Biochemist: The target is a phage tail assembly protein from Acetobacteraceae.

Target sequence: MSLDHPPHDHTPGNAMPPWLEVNPDHSITVRLSRPYILPDTTERSTVTLREPTVADQKAFMPSGPGANARQTAEAEARFLAALADGITPSFMDGLALRDYQRLQVAFGFFLD

Starting nanobody, numbered sequentially like the target: QVQLVESGGGLVQAGGSLRLSCAASGRSFSLLSMGWFRQAQGKEREFVATISSDGGDTYYTNSVKGRFTISRDDATNTVYLQMNSLKPEDTAIYYCAAYYYLSLLNANSELLYRYWGQGTQVTVSS

Modelled complex:
Amino acid sequence: MSLDHPPHDHTPGNAMPPWLEVNPDHSITVRLSRPYILPDTTERSTVTLREPTVADQKAFMPSGPGANARQTAEAEARFLAALADGITPSFMDGLALRDYQRLQVAFGFFLD
Amino acid sequence: QVQLVESGGGLVQAGGSLRLSCAASGRSFSLLSMGWFRQAQGKEREFVATISSDGGDTYYTNSVKGRFTISRDDATNTVYLQMNSLKPEDTAIYYCAAYYYLSLLNANSELLYRYWGQGTQVTVSS
């Protein structure tokens, strides 16, 4: 048996990251890399995404054929914000890219 | 589960062309954004190209722009990388990878990709 490519860090079946937890109600809680302070002075260090429905996808799909990369990215952020109770698109825009990426990764686990 | 299998690698002279294929099986191909990464001996694996799930957006690393074209065929659940004007520095193991339906934001980050192929060797001789 000849396997001549290097192994990568992904385990078989894509192991669950330590900052991600699937809840009994099928929502997913994501621990952020640092706390964020909201305008009302409360602190947020986690985001919980509820399981998306077909209605959610219809509501937040990018408009029109030929939507460009910017429009698609904006639609994605609004979609993720709609799944997260108490989260606005403005909060999403203020996340560090590494924390936004954590939400993108979490979304993939809904489709398993 | 999604399984990805690359093919089409091999030995080619500089200036030549190859087309890599990546056949996907399992869950709905139409929900997957698909990409290619490569790893040269002794180097970190690097992003090459990605294509969105609907095929409408593509993104390439600078060193391959104008030479490589990523495409997808949803009827056969296959993604392709057409590599033209190949150079010795393109020598690497090429990996097909996929992540679920999202924008191409952060598509150059390996962390986003949940599924990976075993890789196919491309060797470009001078």

Structural biologist: Every structure here is computed, and every gain, loss or lack of change in affinity is a prediction rather than a measurement.

Biochemist: What does L102I do in the nanobody's CDR3?

Structural biologist: Leu102 rests against the target's Glu76, Gln104 and Phe107. Predicted affinity is essentially unchanged. Isoleucine meets target Met61 and Thr72 instead, while binder Tyr101 picks up Glu76 and Ser103 loses the target's Thr72 and Ala73. The gains and losses seem to cancel.

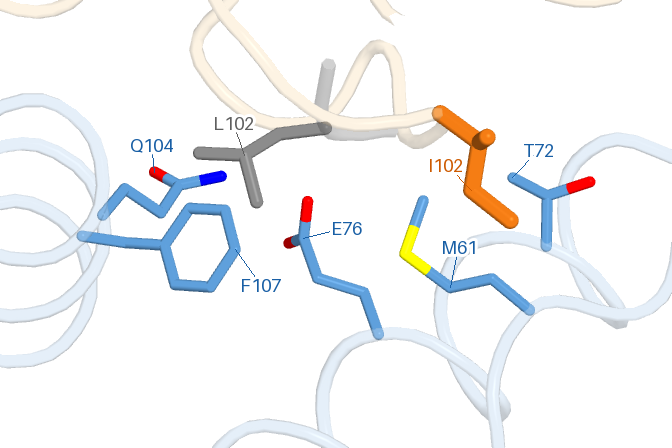
L102I with target Met61, Thr72, Glu76, Gln104 and Phe107, showing the old side chain in gray, the new in orange and target residues in blue. Dashes in these pictures mark polar contacts in a single prediction; the text counts only contacts that most of the models share.

Biochemist: And D57I, in CDR2?

Structural biologist: Asp57 touches the target's Ala69. Predicted affinity holds steady. Isoleucine reaches the same alanine and nothing more, so the charge appears dispensable, but a nonpolar side chain alone is not enough to help.

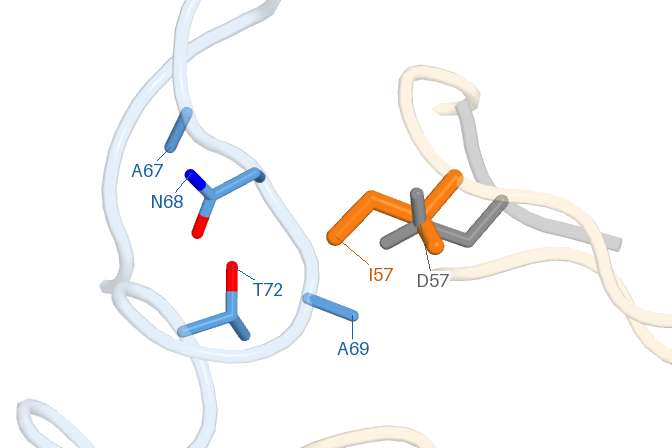
D57I with target Asn68, Ala69 and Thr72.

Biochemist: What about L112F, in CDR3?

Structural biologist: Leu112 leans on target Gln104. Predicted affinity decreases, and the mutant cannot be placed reliably on the target. The rigid ring may be too bulky for the space beside that helix.

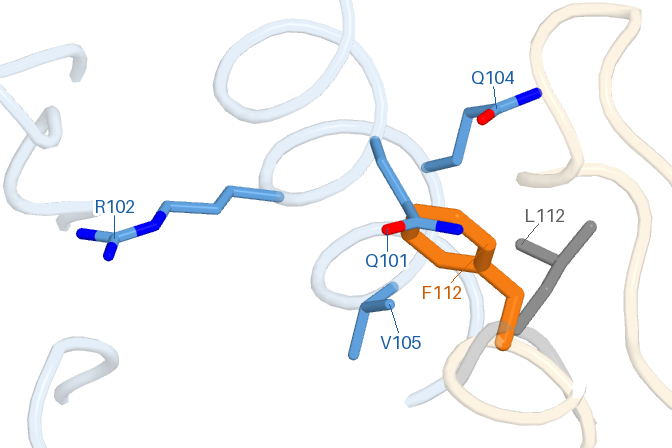
L112F laid onto the parent's pose, with target Gln101, Gln104 and Val105.

Biochemist: How does S103N fare?

Structural biologist: Ser103, in CDR3, nestles against the target's Thr72, Ala73 and Glu76, hydrogen bonding to the glutamate through both backbone and side chain. Predicted affinity decreases, and the binding mode becomes uncertain. Asparagine can also donate hydrogen bonds, but is probably too large to make them here.

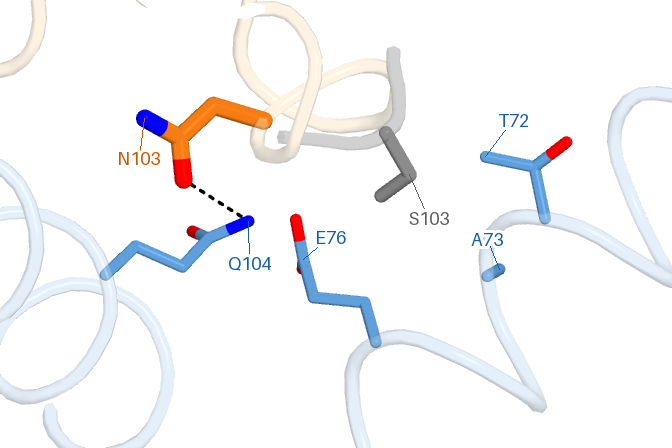
S103N with target Thr72, Ala73 and Glu76.

Biochemist: Suppose we combine S103Y+L111V+Y115S, all in CDR3.

Structural biologist: Besides Ser103 and its bonds to target Glu76, that replaces binder Leu111, which grazes the target's Gln101 and Val105, and Tyr115, which hydrogen bonds to target Asp112. Predicted affinity decreases, with no dependable placement. Crowding at 103 and a lost bond at 115 are both plausible, but cannot be separated.

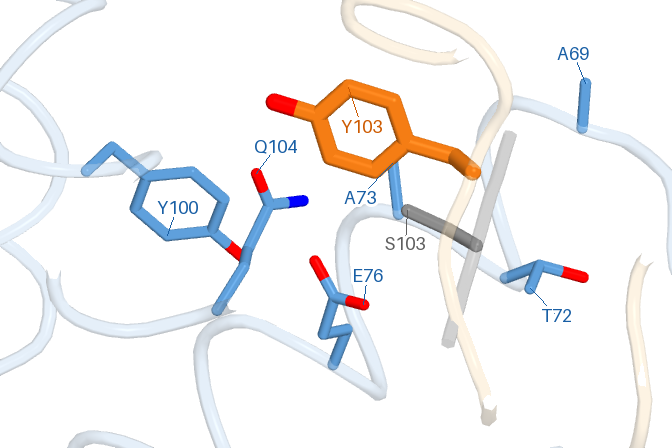
S103Y with target Thr72, Ala73 and Glu76.

Biochemist: What happens with R27F+R114K+Y115S?

Structural biologist: Arg27 in CDR1 skims the target's Leu111 and Asp112. In CDR3, Arg114 lies against target Phe109 and forms a salt bridge with Asp112, the partner of binder Tyr115. This mutant's predicted affinity decreases, and its orientation is unresolved. Disturbing the groups around that aspartate together may be responsible.

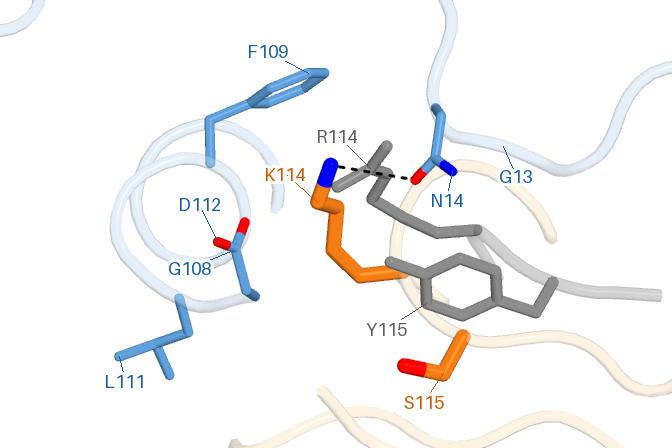
R114K and Y115S with target Phe109, Leu111 and Asp112.

Biochemist: And Y100H?

Structural biologist: The binder's Tyr100, in CDR3, contacts the target's Leu111. There is no appreciable change in predicted affinity. Histidine keeps that contact, suggesting that a smaller ring serves about as well.

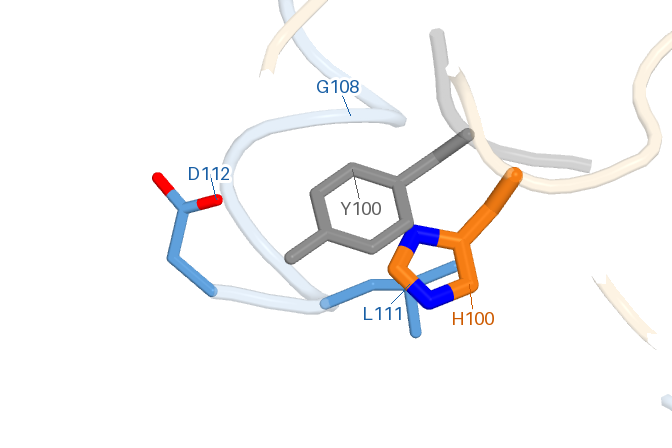
Y100H with target Gly108, Leu111 and Asp112.

Biochemist: What comes of L31R+Y101L+L111E?

Structural biologist: Leu31 in CDR1 has no consistent partner. Tyr101 in CDR3 only brushes the target's Gln57, Met61, Pro62 and Phe107, and binder Leu111 is similarly loose by target Gln101 and Val105. Predicted affinity increases, and this mutant becomes the parent sequence.

The nanobody shifts, and its Leu101 takes over the target's Glu76, Gln104 and Phe107 from Leu102. Binder Asn106 gains a hydrogen bond to the backbone of target Leu97, while Arg31 and Glu111 stay peripheral. A better fit at 101 is an attractive explanation, though the mutations come together.

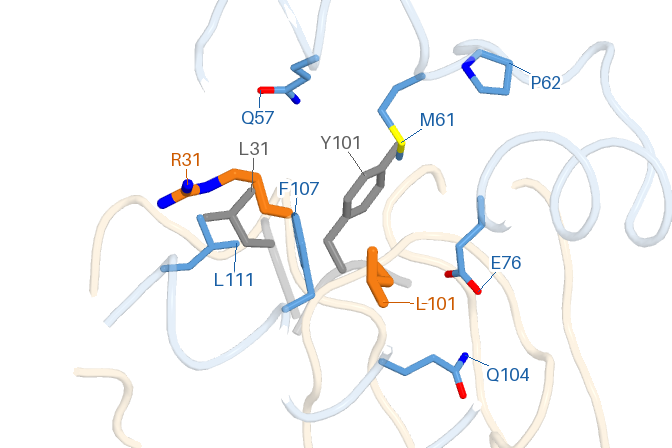
Y101L and L31R with target Met61, Glu76, Gln104, Phe107 and Leu111.

Biochemist: What does S103T do on this parent?

Structural biologist: Ser103 now touches target Glu76 and bonds to it through the backbone. Predicted affinity decreases. Threonine keeps the contact without the bond, and binder Asp57 and Asn106 lose the target's Ala69 and Leu97, respectively. Even an extra methyl group seems to displace the loop.

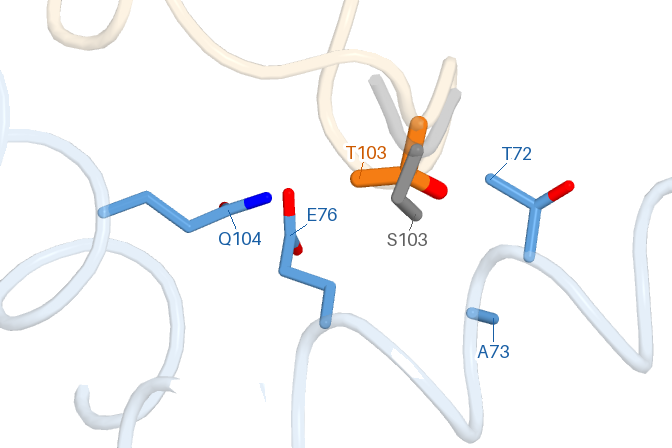
S103T with target Thr72, Ala73 and Glu76.

Biochemist: And D57L?

Structural biologist: Asp57 still meets only the target's Ala69. Here predicted affinity increases, so Leu57 joins the parent sequence. It spreads across target Asn68, Ala69 and Thr72, and binder Ser103 regains Thr72 and Ala73. Leucine branches farther from the backbone than isoleucine, which may suit the start of this helix, although isoleucine was assessed on a different parent.

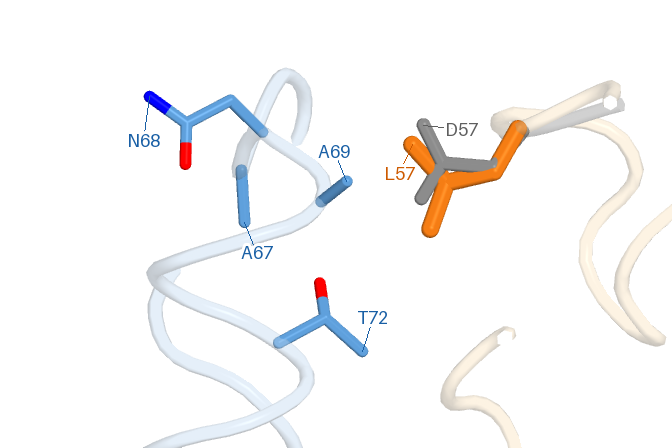
D57L with target Asn68, Ala69 and Thr72.

Biochemist: What about N106S, in CDR3?

Structural biologist: Asn106 sits against target Gln101 and hydrogen bonds to Gln104 and the Leu97 backbone. The mutation decreases predicted affinity. Serine keeps both glutamines but loses Leu97, presumably for lack of reach, and binder Ser103 slips off the target's Thr72 and Ala73.

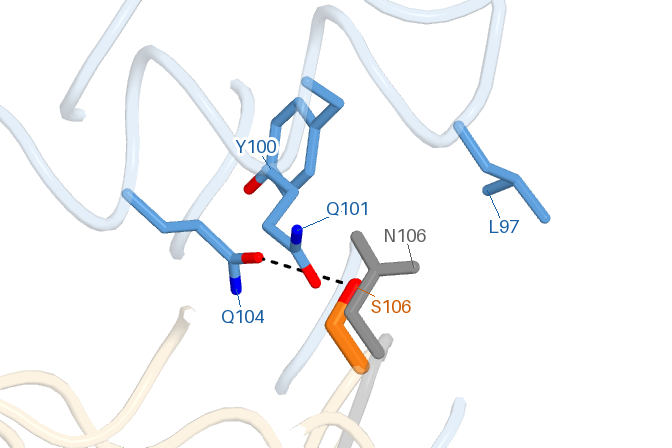
N106S with target Leu97, Gln101 and Gln104.

Biochemist: How does L101I+S103Y+Y113F turn out?

Structural biologist: Leu101 fits against the target's Glu76, Gln104 and Phe107, Ser103 bonds to Glu76, and Tyr113 in CDR3 skirts target Pro12 and Gly13. Predicted affinity decreases sharply, and no trustworthy arrangement emerges. Tyrosine at 103 is a suspect, given how smaller replacements fare there, but the other mutations may contribute.

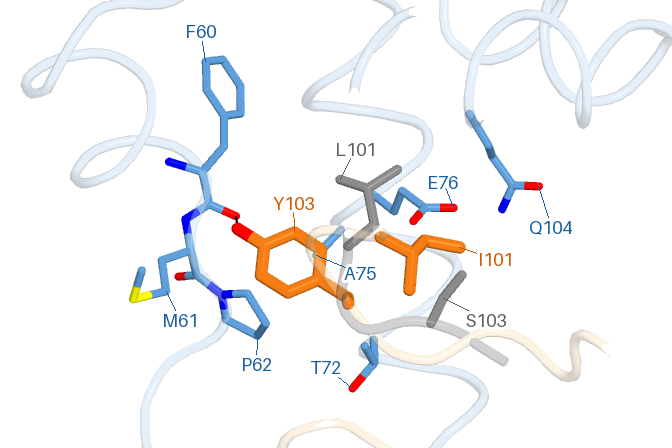
S103Y and L101I with target Met61, Thr72, Glu76 and Gln104.

Biochemist: And L101Y by itself?

Structural biologist: That restores the original tyrosine where leucine meets target Glu76, Gln104 and Phe107. Predicted affinity decreases. The ring retains Glu76 and Phe107 but misses Gln104, and binder Ser103 loses its backbone bond to Glu76. This isolates a preference for leucine, probably because it lets the loop seat closely.

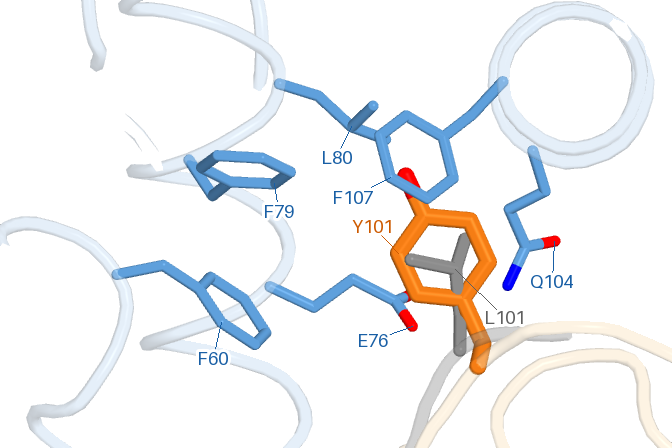
L101Y with target Glu76, Gln104 and Phe107.

Biochemist: What about L101Y+L105Y+E111L?

Structural biologist: Along with Leu101, this replaces CDR3's Leu105, which touches the target's Tyr100 and bonds through its backbone to Gln104, and Glu111, which lightly contacts target Gln101 and Val105. The decrease in predicted affinity is large, and the complex is poorly defined. L101Y alone costs less, so the other mutations seem to add harm, perhaps through bulk at 105.

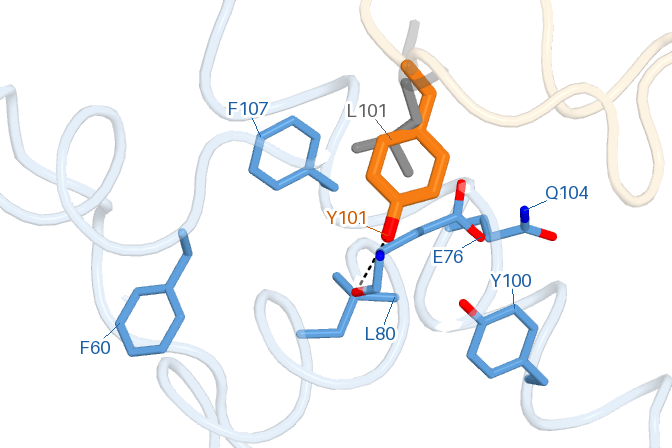
L101Y with target Glu76, Gln104 and Phe107.

Biochemist: What does Y113W do?

Structural biologist: Tyr113 makes only glancing contact with the target's Pro12 and Gly13. Predicted affinity decreases steeply. The new residue forms a backbone hydrogen bond with target Asn14, while binder Ser103 loses Thr72 and Ala73. Those changes hardly explain so large an effect; the bigger ring might distort CDR3.

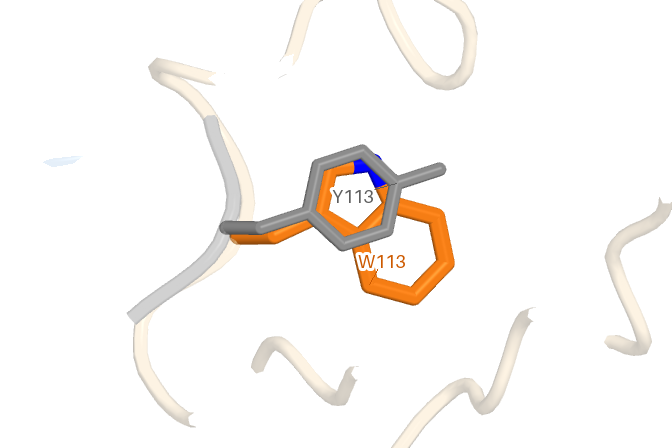
Y113W, with no target residue near enough to draw.

Biochemist: And L102P?

Structural biologist: In this parent, Leu102 touches the target's Pro62. Predicted affinity increases, and Pro102 is carried into the parent sequence. It settles against target Thr72 and Glu76, on the helix that binder Ser103 grips. Proline restricts the backbone, so it may also hold the loop in a shape suited to binding.

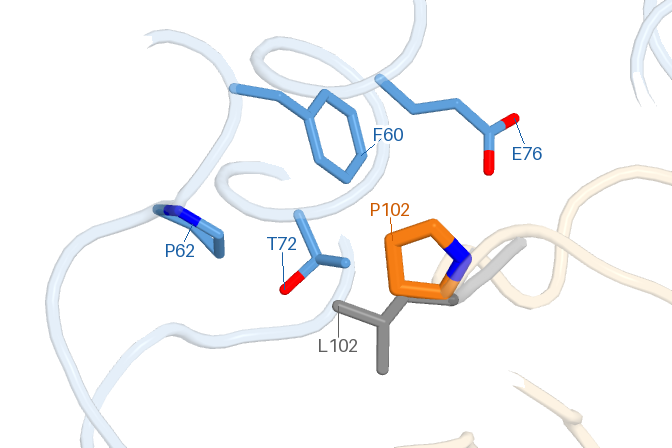
L102P with target Pro62, Thr72 and Glu76.

Biochemist: How about L105M?

Structural biologist: Leu105 now lies between the target's Ala73 and Tyr100, with its backbone bonded to Gln104. Predicted affinity stays about level, and the parent is kept. Methionine preserves all those interactions, as seems reasonable for a flexible, nonpolar side chain of similar size.

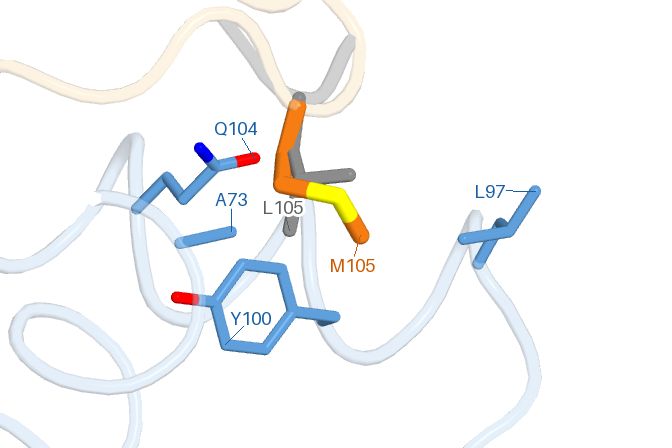
L105M with target Ala73, Tyr100 and Gln104.

Biochemist: What happens with L101R+S109N+R114K?

Structural biologist: Leu101 is now surrounded by the target's Glu76, Phe79, Leu80, Gln104 and Phe107. Ser109 in CDR3 hydrogen bonds to target Gln101. Arg114 contacts target Phe109 and Gly13, bonds to the glycine's backbone and pairs with Asp112. Predicted affinity decreases substantially.

Arg101 retains only the phenylalanines, and Lys114 only the salt bridge, while Asn109 keeps its bond. The binder's Ser103 and Asn106 lose their backbone-mediated bonds, and Leu105 leaves target Ala73. A charge in a largely nonpolar pocket is a likely problem, though no single mutation can be blamed.

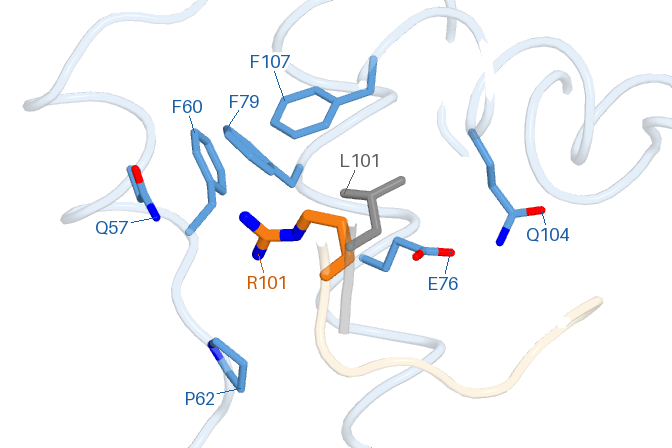
L101R with target Glu76, Phe79, Gln104 and Phe107.

Biochemist: And L112V?

Structural biologist: Leu112 still rests on target Gln104. With valine, predicted affinity decreases. The contact survives, so the cause is not obvious. Since phenylalanine also fares poorly, leucine may offer the appropriate size and shape.

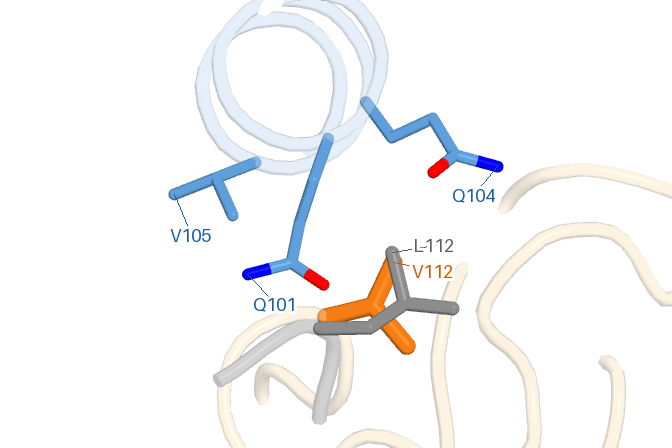
L112V with target Gln101, Gln104 and Val105.

Biochemist: Which design is best overall?

Structural biologist: The one carrying L31R+D57L+Y101L+L102P+L111E. Its predicted affinity is far above that of the starting nanobody, and its interface is modelled with confidence.

Final sequence: QVQLVESGGGLVQAGGSLRLSCAASGRSFSRLSMGWFRQAQGKEREFVATISSDGGLTYYTNSVKGRFTISRDDATNTVYLQMNSLKPEDTAIYYCAAYYLPSLLNANSEELYRYWGQGTQVTVSS

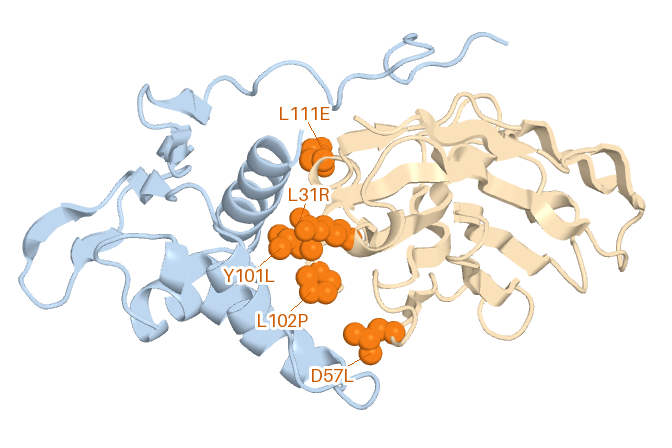
The final complex, with the target in pale blue, the binder in pale orange and the side chains that differ from the start as orange spheres.

Biochemist: So what does this target want from a binder?

Structural biologist: The predictions favor a CDR3 fitted closely to the helices bearing the target's Glu76 and Gln104. That means leucine at binder position 101 for the pocket lined by target Phe79, Leu80 and Phe107, proline at 102, and a small serine at 103 bonding to Glu76. Binder Asn106 and Leu112 flank target Gln104, while Leu57 in CDR2 covers the target's Asn68, Ala69 and Thr72.

Binder position 100 accepts tyrosine or histidine, and 105 leucine or methionine. The binder's Ser109 bonds to target Gln101, and its Arg114 and Tyr115 to Asp112. These look worth keeping, although they change only in combinations, as is also true of the retained Arg31 and Glu111.

The predictions argue against enlarging binder Ser103, shortening Asn106, resizing Leu112, or placing tryptophan at 113 or tyrosine at 101, and probably against arginine at 101 too.